Fitting a helical minibinder to a DUF4351 domain

A helical surface that mixes greasy side chains with charged ones poses two problems at once. A binder has to cover the nonpolar parts closely enough to displace water, while leaving the charges beside them either solvated or paired. The site studied here, on a DUF4351 domain-containing protein from Chroococcales, was such a surface, with leucines, an isoleucine and aromatic rings lying among acidic and basic residues. All structures and outcomes described here came from computation, and none was measured.

The target sequence: MRTFYPMSNHLQYQRLSQSQQEKMSALSDALSSVLNYGEEGLLIAIQILNNEKGQMRLSAYDLLWEKLDDIGKKKLIKLLLKS

The starting binder, 88 residues long: EIKRLEKEAERLEKSGDEEELEELMEEVKRRLKRKSFELIDIKKEIRENGDSKELRKKKKKIKKDFKEFVKAADKIMKRIKKALKKLQ

Backbone model:
């Protein structure tokens, strides 16, 4: 579970070990970076969710969701529904 | 689940209980997250274990459930946000 985000996301980091907090920060930075690249960036973000496990993947999803505007959220849902 | 959430949103919109409205909003978000991972996980299972008729049926059910919930969640979240704004 990922910065420099709304206070709710920061409080979530407080439950993690120092190593996990650093991994969360790196994931948050990676998500911010890939989201600059439109649909391809969003596909990479989905791969990040696919590869994470446990609490880390739940937090990565929350970070992704909070970084996306309404249009991005709709695109995420559409990509998830794509077979 | 959708009917319960819709009824709760309607009730809380009328009662104006800000804390319960916020709690309902968080519940809707949590359920959408779980359904998103159900879809991610069934796709991964098919990719890793092979495509079967059983897994295709499970995926179809998960996709249908996800689509239905997304539509309901969007409507419910809009109701909750409108109610919270009115209270502030």
């Amino acid at each position: 579970m990922r910065t420099f985000y709304p206070m709710s996301n920061h409080l979530q980091y407080q439950r993690l070990s120092q190593s996990q907090q650093e991994k969360m920060s790196a994931l948050s930075d990676a998500l911010s970076s890939v989201l600059n690249y439109g649909e391809e960036g969003l596909l990479i973000a989905i791969q990040i969710l696919n590869n994470e496990k446990g609490q880390m993947r739940l937090s990565a999803y929350d970070l992704l969701w909070e970084k996306l505007d309404d249009i991005g959220k709709k695109k995420l849902i559409k990509l998830l529904l794509k077979s | 689940e959708i009917k319960r959430l819709e009824k709760e949103a309607e009730r809380l919109e009328k009662s104006g209980d800000e804390e319960e409205l916020e709690e309902l909003m968080e519940e809707v978000k949590r359920r959408l997250k779980r359904k998103s991972f159900e879809l991610i996980d069934i796709k991964k299972e098919i990719r890793e274990n092979g495509d079967s008729k059983e897994l295709r049926k499970k995926k179809k059910k998960i996709k249908k459930d996800f689509k239905e919930f997304v539509k309901a969640a969007d409507k419910i979240m809009k109701r909750i946000k409108k109610a919270l704004k009115k209270l502030q």

The binder met the target through its second and third helices. Each trial mutated the reference, meaning the best design so far, and was compared with it. Mutations always refer to the binder.

Trial 1 made K67Q in the third helix, where the lysine rested against target L81. The change was computed to be neutral. Glutamine kept the contact, which suggested that it depended on the side chain's carbon stem more than on its charge.

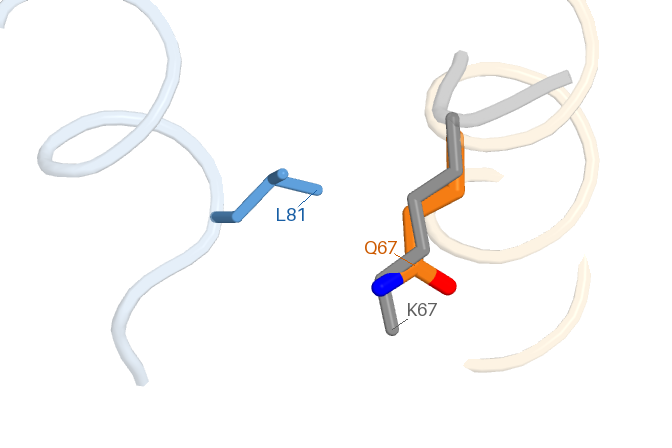
K67Q beside target L81, with the old side chain in gray, the new one in orange and target residues in blue. The close-ups each come from a single predicted structure, whose polar contacts are dashed; the text counts only contacts that most of the models share.

Trial 2 made K43E in the second helix. The lysine had donated hydrogen bonds to the backbone of target L80 and K82. This charge reversal was computed to be strongly unfavorable. Glutamate merely lay against target S83, and although binder K59 gained a bond to the S83 backbone, binder L39 lost target L81 and binder K44 lost its bond to target N50. Carbonyl oxygens at the end of a helix welcome a positive donor, and a carboxylate probably repelled them.

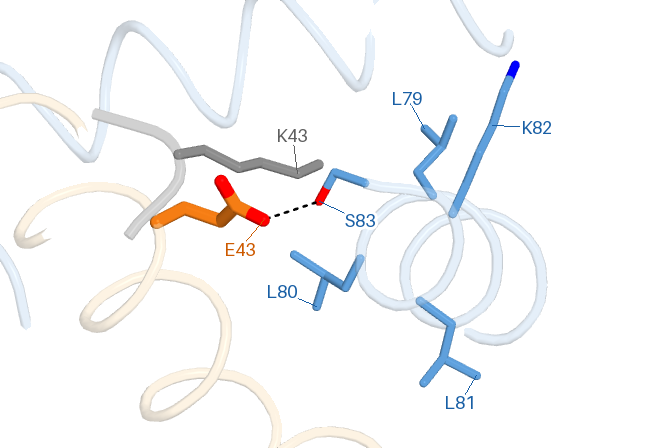
K43E with target residues L79 through S83.

Trial 3 tested E48D, shortening a second-helix glutamate that had no lasting contact with the target. The computed effect was negligible. Aspartate kept the charge and likewise found no partner, so the starting design remained the reference.

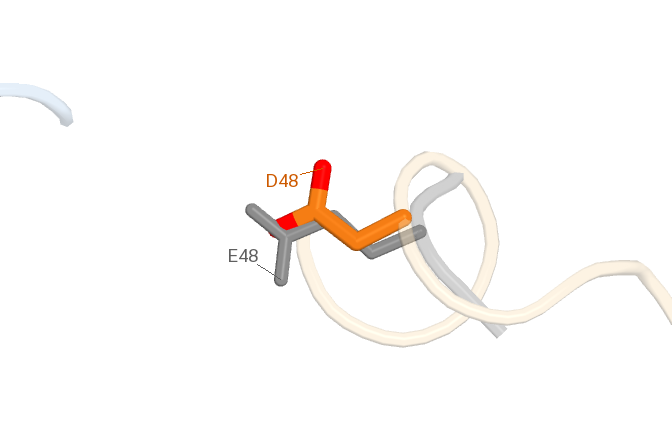
E48D, with no target residue near enough to draw.

Trial 4 combined K33H+S36H+K44R+K59N. Binder K33 had lain against target Y61 and formed a salt bridge with D62, while binder S36 hydrogen-bonded to Y61. Binder K44 bonded to the target N50 backbone, and binder K59 only grazed target S83. The set was computed to be strongly unfavorable, and no reliable bound arrangement emerged. Losing the salt bridge or crowding Y61 with histidine could have contributed, but the four effects could not be separated.

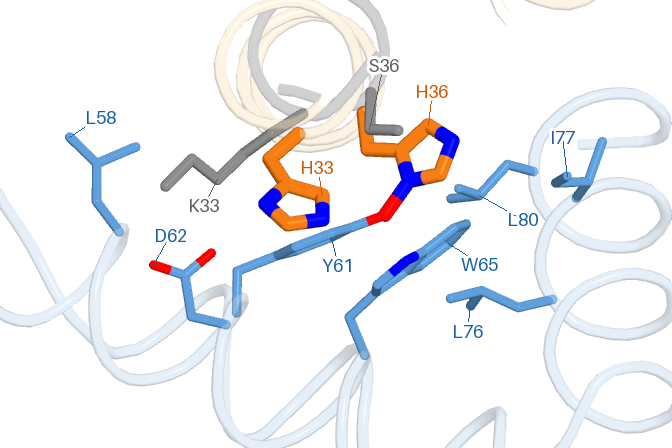
K33H and S36H near target Y61, D62, W65 and I77.

Trial 5 introduced I40F in the second helix, where isoleucine touched target L49, N50 and L80. The mutation was computed to be favorable and entered the reference. Phenylalanine retained all three neighbors and also reached target Y61, probably filling this largely nonpolar patch more completely. Nearby contacts shifted too. Binder K33 moved from target Y61 to W65 and gained a salt bridge with E66, and binder L32 reached target I77. Binder S36 stopped packing against Y61 but kept its hydrogen bond, while binder F66 lost target L80.

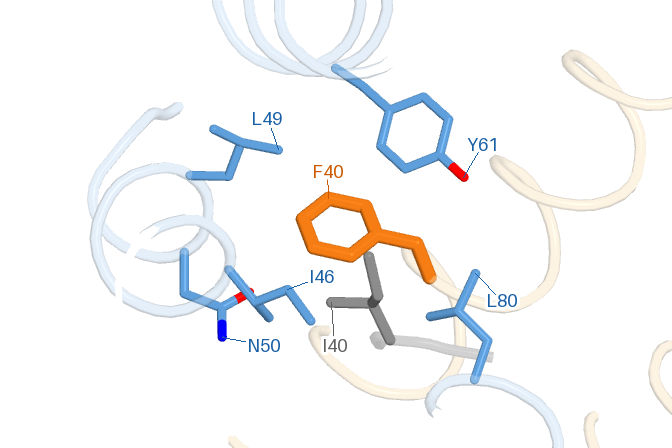
I40F among target I46, L49, N50, Y61 and L80.

Trial 6 made V70Y in the third helix, replacing a valine that sat against target I77. The computed result was strongly unfavorable. Tyrosine still touched I77, but binder L32 lost that residue, binder K33 lost target W65 and E66 and returned to Y61, and binder K78 came near the like charge of target K74. In these surroundings, the larger ring seemed to fit only by shifting the binder.

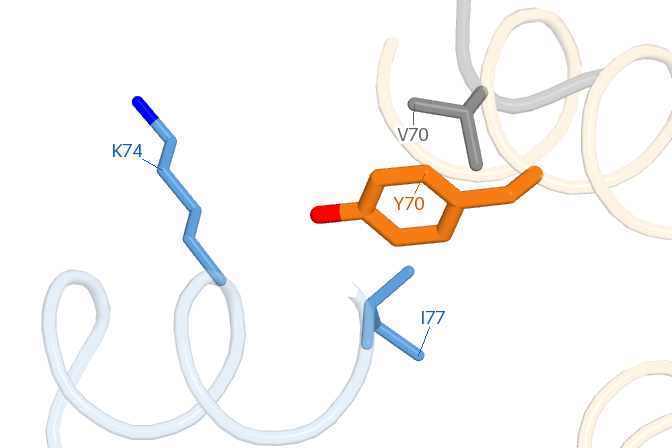
V70Y beside target K74 and I77.

Trial 7 combined K33N+S36W+F37Y+F66A. Binder K33 had paired with target D62 and E66, and binder S36 bonded to target Y61. Binder F37 covered target L58 and Y61, and binder F66 covered target I77 and L81. Together the mutations were computed to be strongly unfavorable, leaving the binder without a dependable placement. Lost charge, added bulk and lost nonpolar surface were all plausible causes, and none was isolated.

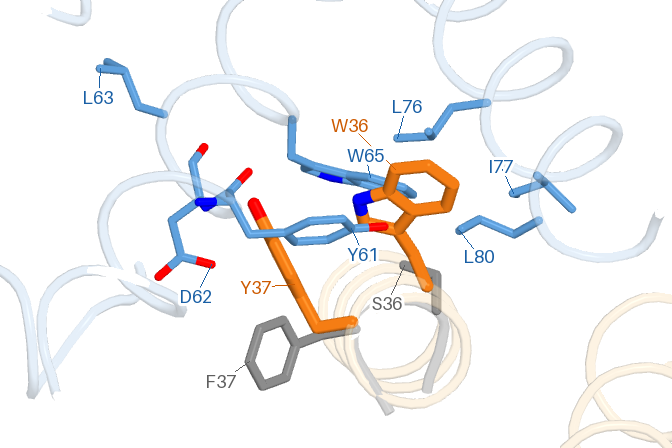
S36W and F37Y laid onto the reference pose, near target Y61, D62, W65, I77 and L80.

Trial 8 reversed a charge with E22K, at a second-helix position that made no persistent target contact. This was computed to be neutral. Lysine also stayed clear of the target, presumably leaving either charge to be accommodated by water.

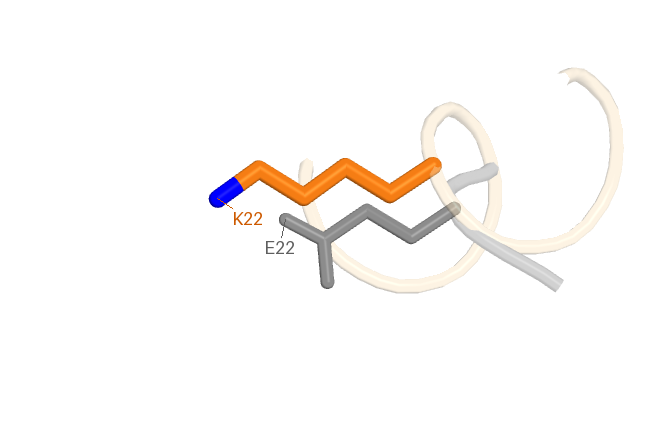
E22K, with no target residue within drawing range.

Trial 9 made F37H, exchanging the ring that lay on target L58 and Y61. The substitution was computed to be unfavorable. Histidine touched the same two residues, so the contacts alone did not explain the result. Its smaller, more polar ring likely covered them less well and cost more to remove from water.

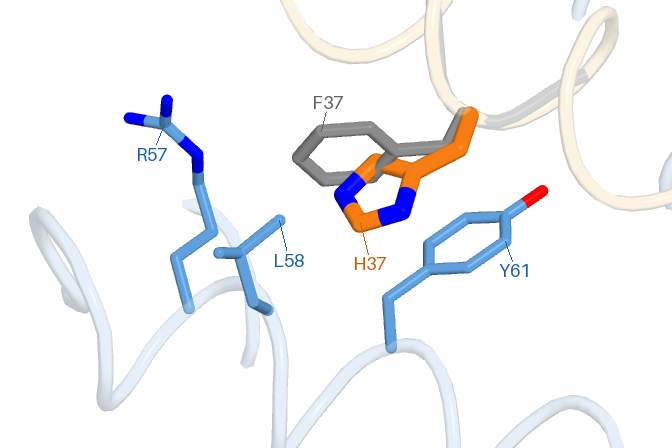
F37H with target R57, L58 and Y61.

Trial 10 brought together L32A+K33T+F37M+K43L. Binder L32 had touched target W65 and I77, K33 had paired with target D62 and E66, F37 had covered target L58 and Y61, and K43 had bonded to the target backbone at L80 and K82. The combination was computed to be strongly unfavorable, and the complex could not be modelled with confidence. Giving up nonpolar bulk and two interacting lysines together probably left too little to position the helix.

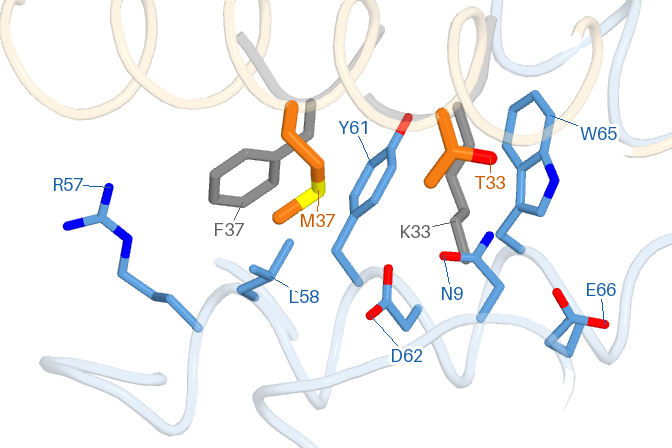
K33T and F37M laid onto the reference pose, near target L58, Y61, D62, W65 and E66.

Trial 11 tested R34K, at a second-helix arginine with no regular partner on the target. The computed outcome was essentially unchanged. Lysine preserved the charge and made no stable contact either, consistent with a position outside the interface.

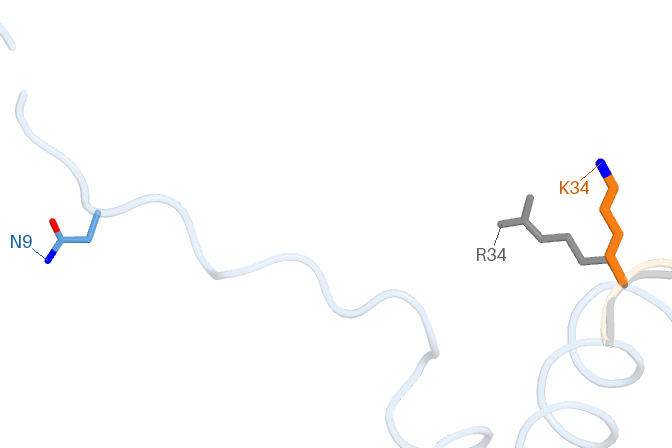
R34K with target N9.

Trial 12 made K29W, earlier along the second helix, where the lysine only brushed target W65. This mutation was computed to be favorable and joined I40F in the reference. Tryptophan lay against target W65, D70, K73 and K74, although binder K81 also drew near the like-charged target K74. An indole can rest against both another ring and the carbon stems of lysines, so the gain probably came from extending the covered surface.

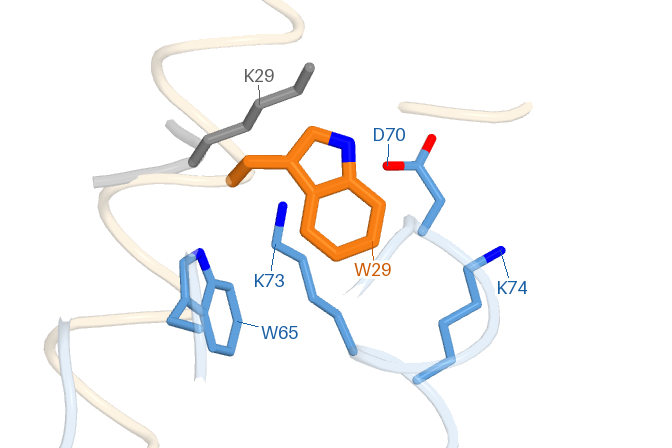
K29W among target W65, D70, K73 and K74.

Trial 13 made E26A, trimming a second-helix glutamate that had no sustained target contact. The change was computed to be neutral. Alanine suits a helix and made no contact of its own, so there was apparently little to gain or lose.

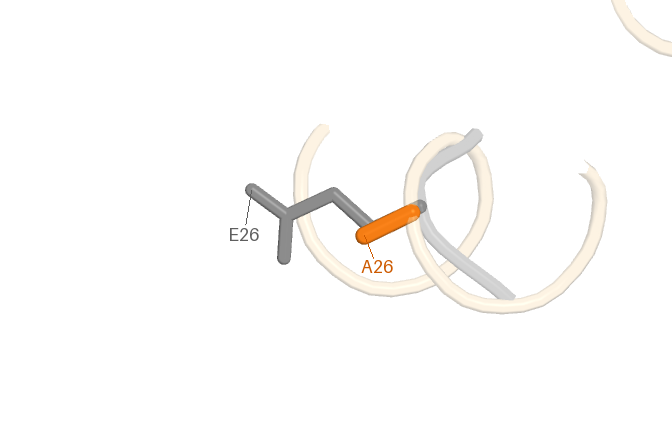
E26A, with no target residue close enough to show.

Trial 14 combined K44G+E45D+F66L+V70Y. Binder K44 had bonded to the backbone of target N50 and E52 and lain against N50 and R57, while binder E45 had no steady partner. In the third helix, F66 touched target I77 and L81, and V70 touched I77. The set was computed to be favorable, and all four mutations were carried forward.

Glycine barely reached target R57, but binder D45 formed a salt bridge with it, binder F40 packed against it, and binder D41 gained a hydrogen bond to it involving the backbone. Removing a lysine beside that arginine may have eased both crowding and repulsion. Binder L66 kept target I77 and L81, binder Y70 spread across target K74, I77 and K78, and binder S36 reached I77. Since V70Y alone had been strongly unfavorable, the smaller residue one turn away at 66 may have made room for it, though no single mutation could be credited.

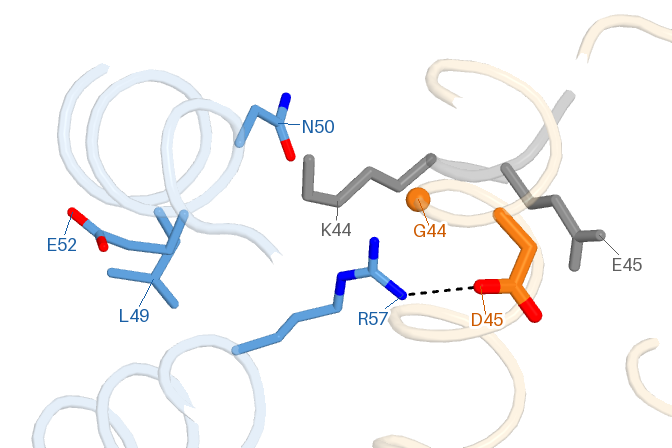
K44G and E45D near target L49, N50, E52 and R57.

Trial 15 combined L32Q+K33L+S36A+F37Y. Binder L32 had touched target I77, K33 had paired with target D62 and E66, S36 had bonded to target Y61, and F37 had covered target R57, L58 and Y61. The computed effect was strongly unfavorable. Glutamine still reached I77, and tyrosine kept the old ring's neighbors while adding a backbone hydrogen bond with Y61. Leucine, however, lay on target Y61 and W65 with no salt bridges, and alanine lost the serine's hydrogen bond. Those polar losses were a likely cause, though their separate shares were unknown.

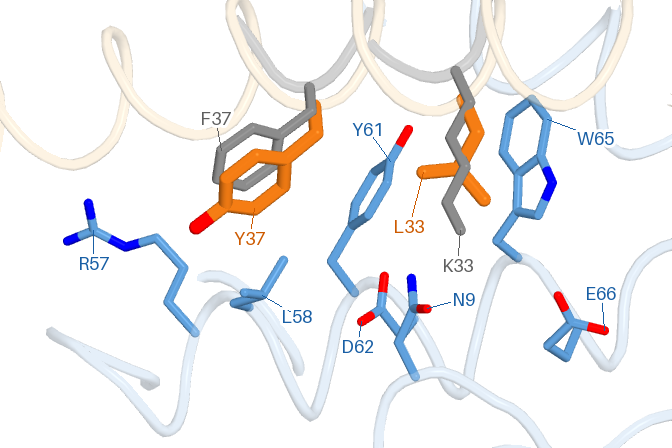
K33L and F37Y near target R57, L58, Y61, D62, W65 and E66.

Trial 16 made W29K, restoring lysine in place of the indole that lay on target W65, D70, K73 and K74. The reversion was computed to be neutral, and the reference kept tryptophan. Lysine now formed a salt bridge with target D70, which it had not done before trial 12. That pairing may have offset the lost packing, making tryptophan's advantage dependent on the rest of the interface.

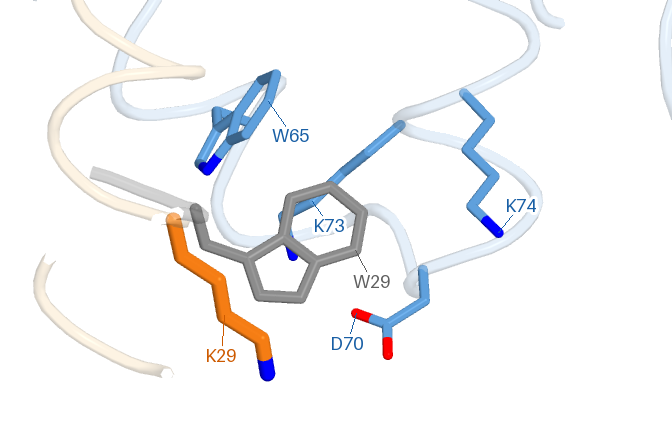
W29K with target W65, D70, K73 and K74.

The best design overall was the one from trial 14, carrying K29W+I40F+K44G+E45D+F66L+V70Y. It was computed to be far more favorable than the start, with a confidently predicted interface.

Its sequence: EIKRLEKEAERLEKSGDEEELEELMEEVWRRLKRKSFELFDIKGDIRENGDSKELRKKKKKIKKDLKEFYKAADKIMKRIKKALKKLQ

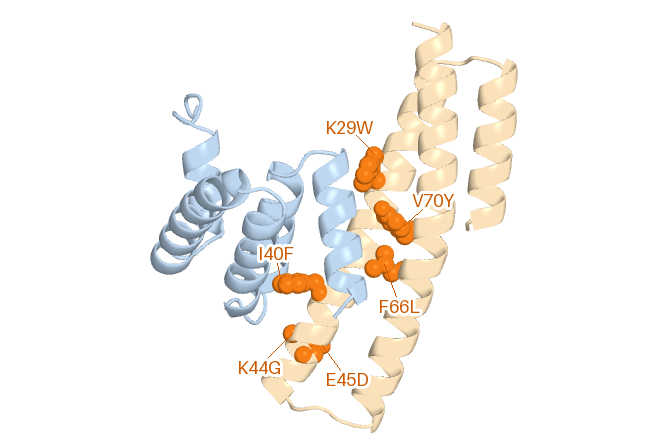
The final complex, with the target in pale blue, the binder in pale orange and side chains that differ from the start as orange spheres.

For this target, the predictions favored a nonpolar center bordered by matched polar groups. Phenylalanines at binder positions 37 and 40 covered target L49, L58, Y61 and L80, with leucines at 32, 39 and 66 against target I77, L80 and L81. Binder position 43 favored a positive hydrogen-bond donor facing the end of the target's helix. The best design also kept binder K33 against target D62 and E66 and the small S36 bonded to target Y61, although these two were only ever mutated in groups. Around target R57, it offered glycine at 44 and acids at 41, 45 and 48.

Binder position 29 ultimately accepted either tryptophan or lysine, and 22, 26, 34 and 67 tolerated the substitutions tried. The predictions argued against an acid at 43, histidine at 37, replacing several of the contact residues from 32 to 37 at once, and tyrosine at 70 without accompanying changes.